Antibody design against a bacterial cytoplasmic protein

The target is a bacterial cytoplasmic protein: MSQHWFEVKSNEGIVEVMLGWDTPLQWYHMCIDFSIHSSEDPLYTNLAEPDPYSVTLEYLQSVLERFEITDIEIKPGTTGLYEELLKDKQLNR

The starting antibody Fv, numbered sequentially along each chain: VH: EVQLVQSGAEVKKPGASVKVSCKASGYTYTVYLMHWVRQAPGQGLEWIGYILFGRDITTYARKFQGRVTMTADTSTSTVYMELSSLRSEDTAVYYCARLYMGLRKRFFYWGQGTLVTVSS VL: DVQVTQSPSSLSASVGDRVTITCRSSQSYDPYNFYSSLSWYLHKPGKAPQLLIYEVSNRASGVPDRFSGSGSGTDFTLTISSLQPEDFATYYCQQLYDYPATFGQGTKVEIK

Computed backbone of the complex, before any changes:
Amino acid sequence: MSQHWFEVKSNEGIVEVMLGWDTPLQWYHMCIDFSIHSSEDPLYTNLAEPDPYSVTLEYLQSVLERFEITDIEIKPGTTGLYEELLKDKQLNR
Amino acid sequence: EVQLVQSGAEVKKPGASVKVSCKASGYTYTVYLMHWVRQAPGQGLEWIGYILFGRDITTYARKFQGRVTMTADTSTSTVYMELSSLRSEDTAVYYCARLYMGLRKRFFYWGQGTLVTVSS
Amino acid sequence: DVQVTQSPSSLSASVGDRVTITCRSSQSYDPYNFYSSLSWYLHKPGKAPQLLIYEVSNRASGVPDRFSGSGSGTDFTLTISSLQPEDFATYYCQQLYDYPATFGQGTKVEIK
Repeated sequence: MSQHWFEVKSNEGIVEVMLGWDTPLQWYHMCIDFSIHSSEDPLYTNLAEPDPYSVTLEYLQSVLERFEITDIEIKPGTTGLYEELLKDKQLNR
Repeated sequence: EVQLVQSGAEVKKPGASVKVSCKASGYTYTVYLMHWVRQAPGQGLEWIGYILFGRDITTYARKFQGRVTMTADTSTSTVYMELSSLRSEDTAVYYCARLYMGLRKRFFYWGQGTLVTVSS
Repeated sequence: DVQVTQSPSSLSASVGDRVTITCRSSQSYDPYNFYSSLSWYLHKPGKAPQLLIYEVSNRASGVPDRFSGSGSGTDFTLTISSLQPEDFATYYCQQLYDYPATFGQGTKVEIK
């Protein structure tokens, strides 16, 4: 499975973001979390989506935008992250 | 406050089935990973599998594949673990445990345990 | 599957002793893997397991500072700097890597 880790600014403060391809569950995963020492739930997890199998990279970009996260871009032809995530799925990694 | 409350102790005969419940309360999400772990007398902790509550997606350890079924009742926030074709070596305390849904995975929240005794 | 081996299987100690328990895993720990976690649990009969240490060295909320964890790669250590009466229990290391979760066989710490 693939995992891309970031520490970035958001409208909830500094957050840790991880996203990639979830090999056991066969979908894209993303988590936005404030602190690893908290026992509370994360700010965002794809597991809470109504249908995690329907989540697209474009949808994940829209989630980043809801949190006002601008230092991560999931867009074709920009940072290369979009292409890497497509490759992760294709290679099941 | 997050709490996991399990059903009471069970006594079963070999060949029977047992169904243990775990009711979750005290947190915001209605979708979470509930894991089951057991400890037989004189043995260590052994992972059984998990259910993604709210989606009925399950993964079972190879040892239990074919004998375990995990289900959920979203109306009561309760997960169930059913183990069939019981043997004496299935005598154990069975725990539900919630995997932290965020980053840096850990089992902080555990149920109190359910003793299942399998005897002739 | 990941293999996790603890040493020793049991030990006898007195209150005030320094206790060291080791854990070796067949899979290298990676702090940048979402499912790669190395944790230590305390377990007493009749009680649920209690999380002591997560991510190798982080004490869980409410855990006294006499408990510490260290290690990297495949080799990890739980240290109890001054054993207390409530610390007589069985200790488990646990590695999570892309399921299944794997517990060590346990280390029973008994009063001498």

All structures here are computer models, and every effect on binding is predicted from them rather than measured.

1. What does heavy R55F/R98N do? Prediction: It ranks worse, so the starting design remains the baseline. Originally, heavy Arg55 rests against target Pro52 and heavy Arg98 forms a salt bridge with target Asp41. Asparagine cannot supply that charge, but the variant could not be placed reliably on the target, leaving the cause uncertain.

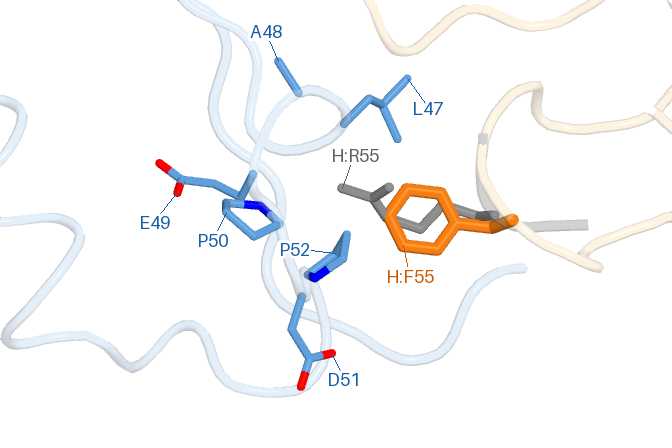
Heavy R55F overlaid on the earlier pose near target Leu47 to Pro52, with the old side chain gray, the new one orange and target residues blue. Throughout, dashed lines are the polar contacts of just the one model drawn; the text follows the consensus of the predictions, so the two can differ.

2. How does light L38F, in CDR-L1, fare? Prediction: Predicted affinity is higher, and this becomes the baseline. Neither side chain touches the target consistently, and light Asn58 loses its contact with target His37. The contacts do not explain the gain.

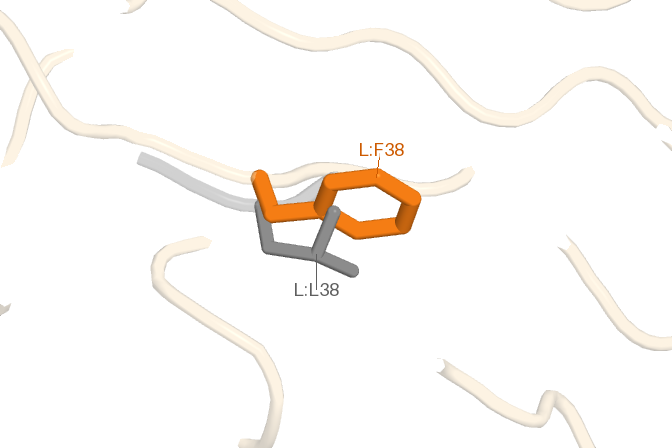
Light L38F, with no target residue close enough to draw.

3. What about heavy R106L with light Y35H/P100I? Prediction: The trio ranks better and is carried forward. Light His35 keeps tyrosine's contact with target Met1 but drops its hydrogen bond to Asp22. Heavy 106 only grazes the target, and light 100 makes no lasting contact. Elsewhere, heavy Val31 and Ile57 pick up target Trp27 and Leu25, hydrophobic packing that may outweigh a lost salt bridge between heavy Arg104 and target Glu16.

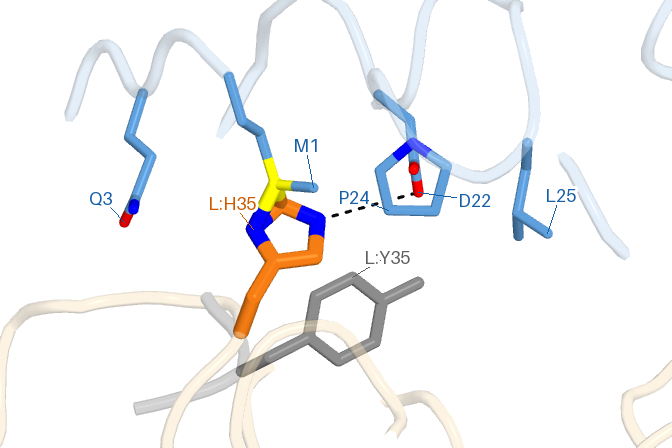
Light Y35H near target Met1, Gln3 and Asp22.

4. What happens with light Y99P in CDR-L3? Prediction: A large predicted loss, and the baseline stays. Light Tyr99 hydrogen-bonds to target Asp22 and lies against Asp22, Pro24 and Leu25, whereas proline reaches only Pro24. This patch seems to suit a broad ring with a polar tip.

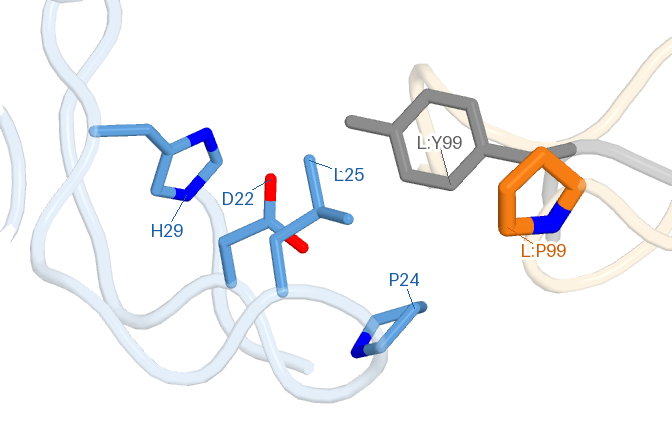
Light Y99P beside target Asp22, Pro24 and Leu25.

5. Does it matter if heavy L106R restores the original arginine? Prediction: The ranking is about level, so leucine stays. Arginine hydrogen-bonds to the backbone of target Ser38, where leucine merely brushes Ser39, while other contacts come and go. This suggests that round 3 owes more to its light-chain changes.

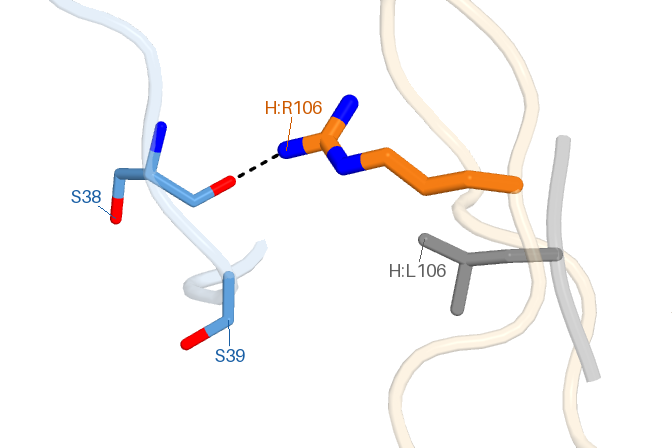
Heavy L106R beside target Ser38 and Ser39.

6. Where does heavy L52A/F107Y land? Prediction: It ranks far better and becomes the baseline. In CDR-H2, heavy Leu52 touched target Trp27, while alanine just skims Leu25. Heavy 107 has no stable contact either way. New hydrogen bonds join heavy Thr30 to target Leu47, backbone to backbone, and heavy Tyr100 to target Asp41. A smaller side chain may let the loops settle differently, but neither change is tested alone.

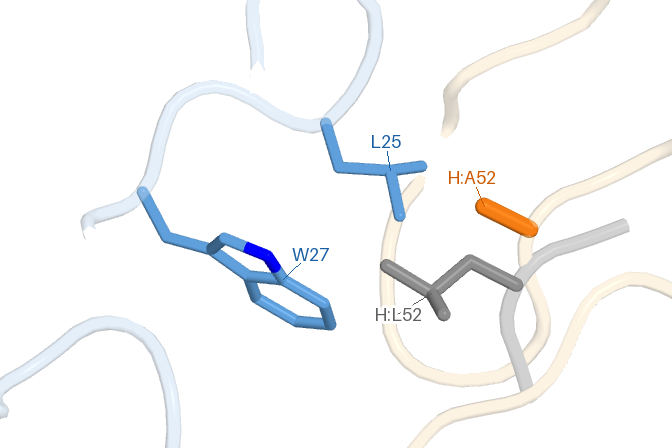
Heavy L52A near target Leu25 and Trp27.

7. What comes of heavy V31F/Y107R with light F34P? Prediction: Predicted affinity is much lower, and the set is dropped. Heavy Phe31 gains target Leu25 and Leu47 but loses Tyr53, while heavy 107 still has no stable contact. Light Pro34 loses phenylalanine's contact with target Cys31 and its backbone hydrogen bond to Gln3. Proline's rigid backbone, which lacks an amide hydrogen, is one possible cause.

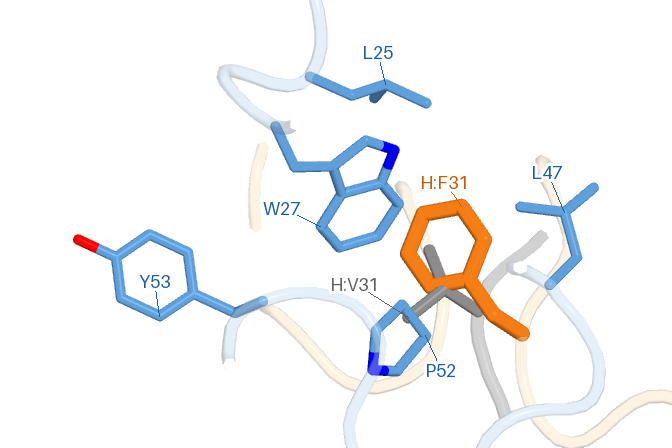
Heavy V31F among target Leu25, Trp27, Leu47, Pro52 and Tyr53.

8. And heavy V31R/Y107T? Prediction: This pair ranks worse and is set aside. Heavy Val31 nestles against target Trp27, Pro52 and Tyr53. Arginine keeps Pro52 and reaches Leu47 and the Pro50 backbone, but leaves both aromatic rings. Heavy Thr107 makes no lasting contact. Compact valine may fit best, although both replacements come with a change at heavy 107.

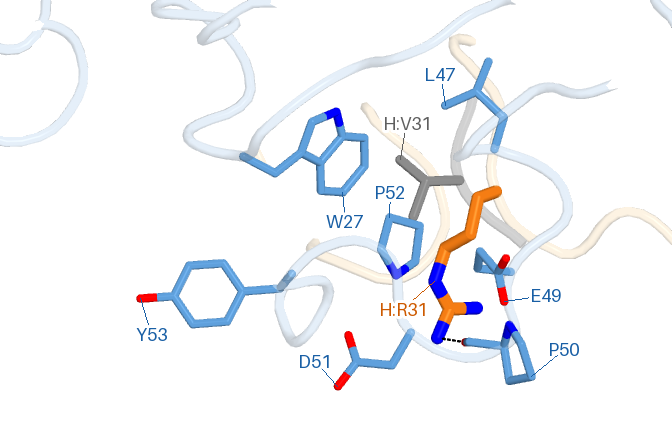
Heavy V31R near target Trp27, Leu47, Pro50, Pro52 and Tyr53.

9. How does heavy I57L with light D98S compare? Prediction: Predicted affinity hardly moves, and the baseline holds. Either hydrophobic side chain at heavy 57 meets target Leu25. Light Ser98 exchanges aspartate's contact with target Met1 for a glancing one with Pro24. Both positions appear to allow some variation.

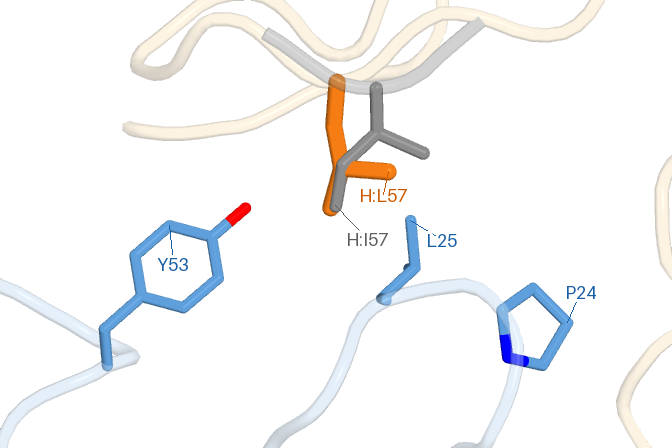
Heavy I57L near target Pro24, Leu25 and Tyr53.

10. What is the effect of heavy Y50T with light Y99F? Prediction: The design ranks far worse and is not kept. Light Phe99 still covers target Pro24 and Leu25 but, lacking the hydroxyl, loses Asp22. That echoes round 4. However, heavy Thr50 also gives up a faint contact with target Pro24, and removing a ring there could contribute.

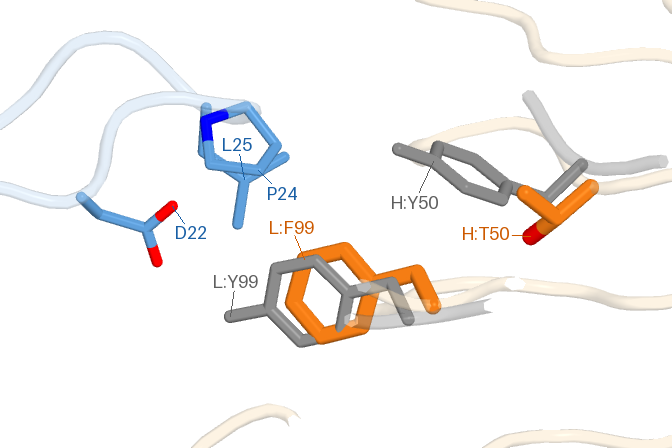
Light Y99F and heavy Y50T near target Asp22, Pro24 and Leu25.

11. What does heavy K105N do in CDR-H3? Prediction: It is roughly a tie, and lysine stays. Heavy Lys105 makes a salt bridge with target Asp33 and hydrogen bonds to Ser38 and Glu40. Asparagine keeps the bond to the Ser38 backbone and adds one to His37, while heavy Tyr100 picks up the target Glu40 backbone. These new bonds may offset the missing charge.

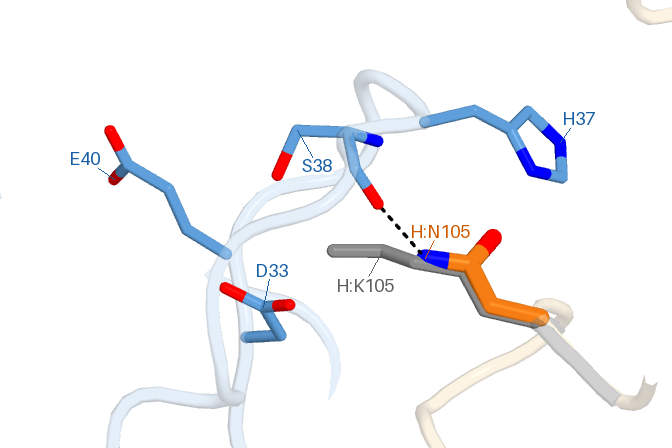
Heavy K105N among target Asp33, His37, Ser38 and Glu40.

12. How about heavy Y29V/R104L? Prediction: A predicted loss leaves the baseline in place. Heavy Tyr29 spans target Thr45, Leu47 and Ala48, but valine reaches only Leu47. Heavy Leu104 retains arginine's contact with target Trp5 without its salt bridge to Glu16. Either shorter reach or lost charge could be responsible.

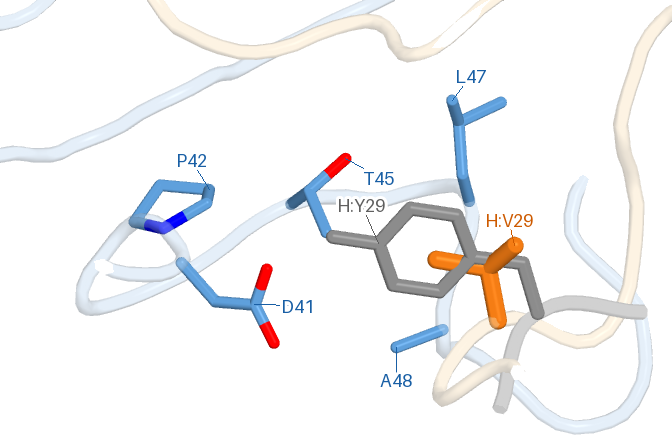
Heavy Y29V near target Thr45, Leu47 and Ala48.

13. What follows from heavy Y29Q/L33H with light S61N? Prediction: Predicted affinity falls sharply, so none is kept. Heavy Gln29 holds only target Leu47, and heavy His33 loses leucine's contact with target Leu25. Light Asn61 gains a hydrogen bond to target Ser39, apparently too little to replace the nonpolar packing.

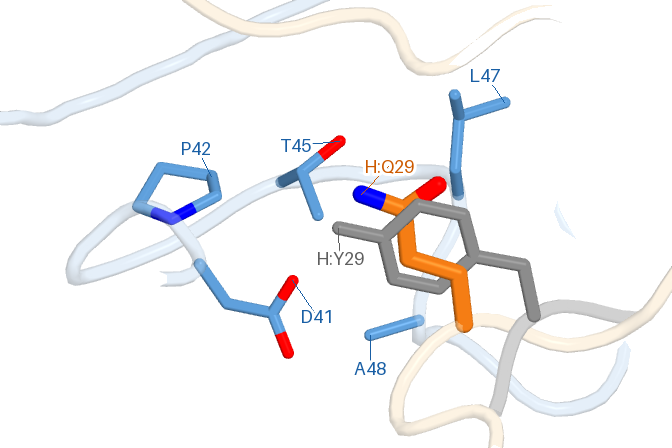
Heavy Y29Q near target Thr45, Leu47 and Ala48.

14. Where does heavy L33M/R104L rank? Prediction: Worse than the baseline, which stands. Heavy Met33 preserves the contact with target Leu25. Heavy Leu104 touches target Trp5 and His37 but again cannot pair with Glu16. Together with round 12, this hints that arginine is preferred, though R104L is never tested alone.

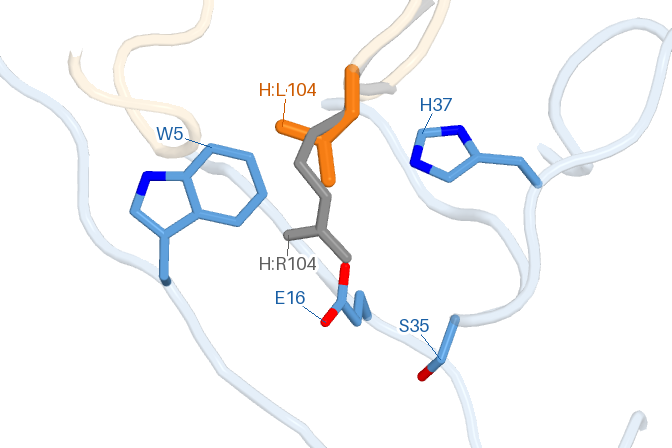
Heavy R104L near target Trp5, Glu16 and His37.

15. What does light S61D/D98K/Y99V bring? Prediction: The predicted loss is large, and the set is discarded. Light Asp61 gains a hydrogen bond to target Ser39, while light Lys98 loses target Met1. Light Val99 scarcely reaches target Pro24 and gives up Asp22 and Leu25. Given round 4, the missing tyrosine is the likeliest cause.

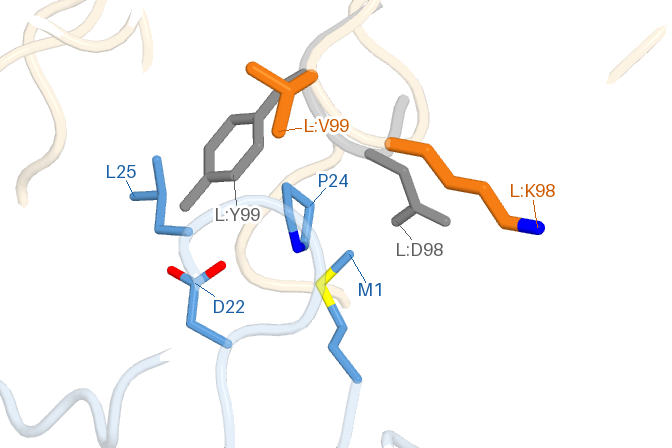
Light D98K/Y99V near target Met1, Asp22, Pro24 and Leu25.

16. How does heavy Y29T/L103R with light Y32M perform? Prediction: It ranks far worse, leaving the baseline unchanged. Heavy Leu103 lies across target Trp5, Glu16, Cys31 and Asp33. Arginine gains a salt bridge to Glu16 but leaves Trp5 and Cys31. Heavy Thr29 loses target Thr45, while light Met32 keeps tyrosine's contacts with target Trp5. Lost packing may outweigh the new charge pair, but the effects cannot be separated.

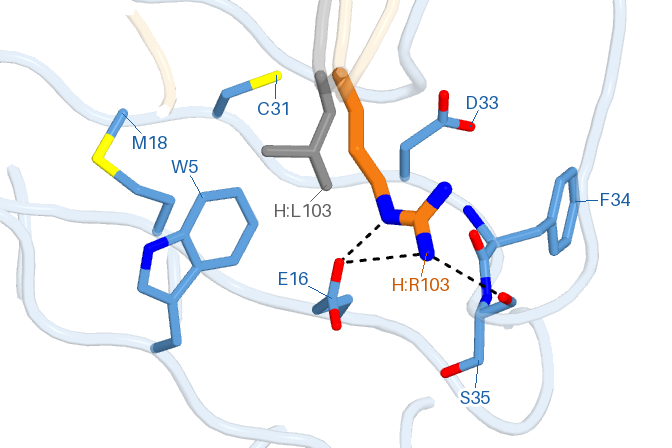
Heavy L103R among target Trp5, Glu16, Cys31, Asp33 and Ser35.

17. What about heavy L103Q alone? Prediction: Predicted affinity is about the same, and leucine stays. Glutamine preserves the contacts with target Trp5, Glu16, Cys31 and Asp33, adding hydrogen bonds to the Glu16 and Asp33 backbones. Fit seems to matter more here than strict hydrophobicity.

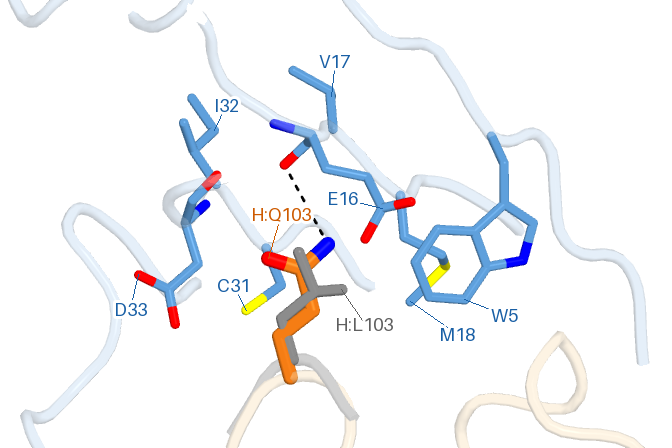
Heavy L103Q among target Trp5, Glu16, Cys31 and Asp33.

The best design comes from round 6. It ranks far better than the start and has a confidently modelled interface. It carries heavy L52A/R106L/F107Y and light Y35H/L38F/P100I: VH: EVQLVQSGAEVKKPGASVKVSCKASGYTYTVYLMHWVRQAPGQGLEWIGYIAFGRDITTYARKFQGRVTMTADTSTSTVYMELSSLRSEDTAVYYCARLYMGLRKLYFYWGQGTLVTVSS VL: DVQVTQSPSSLSASVGDRVTITCRSSQSYDPYNFHSSFSWYLHKPGKAPQLLIYEVSNRASGVPDRFSGSGSGTDFTLTISSLQPEDFATYYCQQLYDYIATFGQGTKVEIK

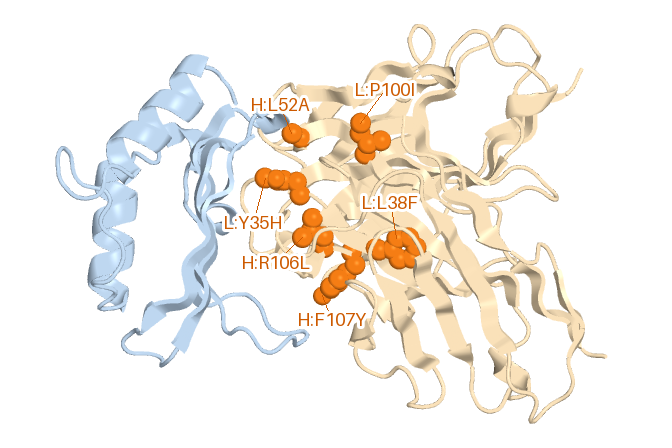
The final complex, with the target pale blue, the binder pale orange and side chains that differ from the start as orange spheres.

So what does this target want? The predictions most clearly favor tyrosine at light 99, with its ring against target Pro24 and Leu25 and a hydrogen bond to Asp22. Combined changes suggest, less firmly, an aromatic at heavy 29 for target Thr45, Leu47 and Ala48, a compact hydrophobe at heavy 31 for Trp27, Pro52 and Tyr53, and nonpolar residues at heavy 33 and 57 for Leu25.

Along the target's strands, the models favor leucine or glutamine at heavy 103 and probably arginine at heavy 104, with backbone hydrogen bonds from light 32 and 34 to target Trp5 and Gln3. Heavy 105 accepts lysine or asparagine. Residues with little direct contact count too: light Phe38 and the pairing of heavy Ala52 with Tyr107 both bring predicted gains.

The predictions argue against replacing light Tyr99 and, more tentatively, against proline at light 34, bulk at heavy 31, or giving up broad packing for an extra hydrogen bond or salt bridge.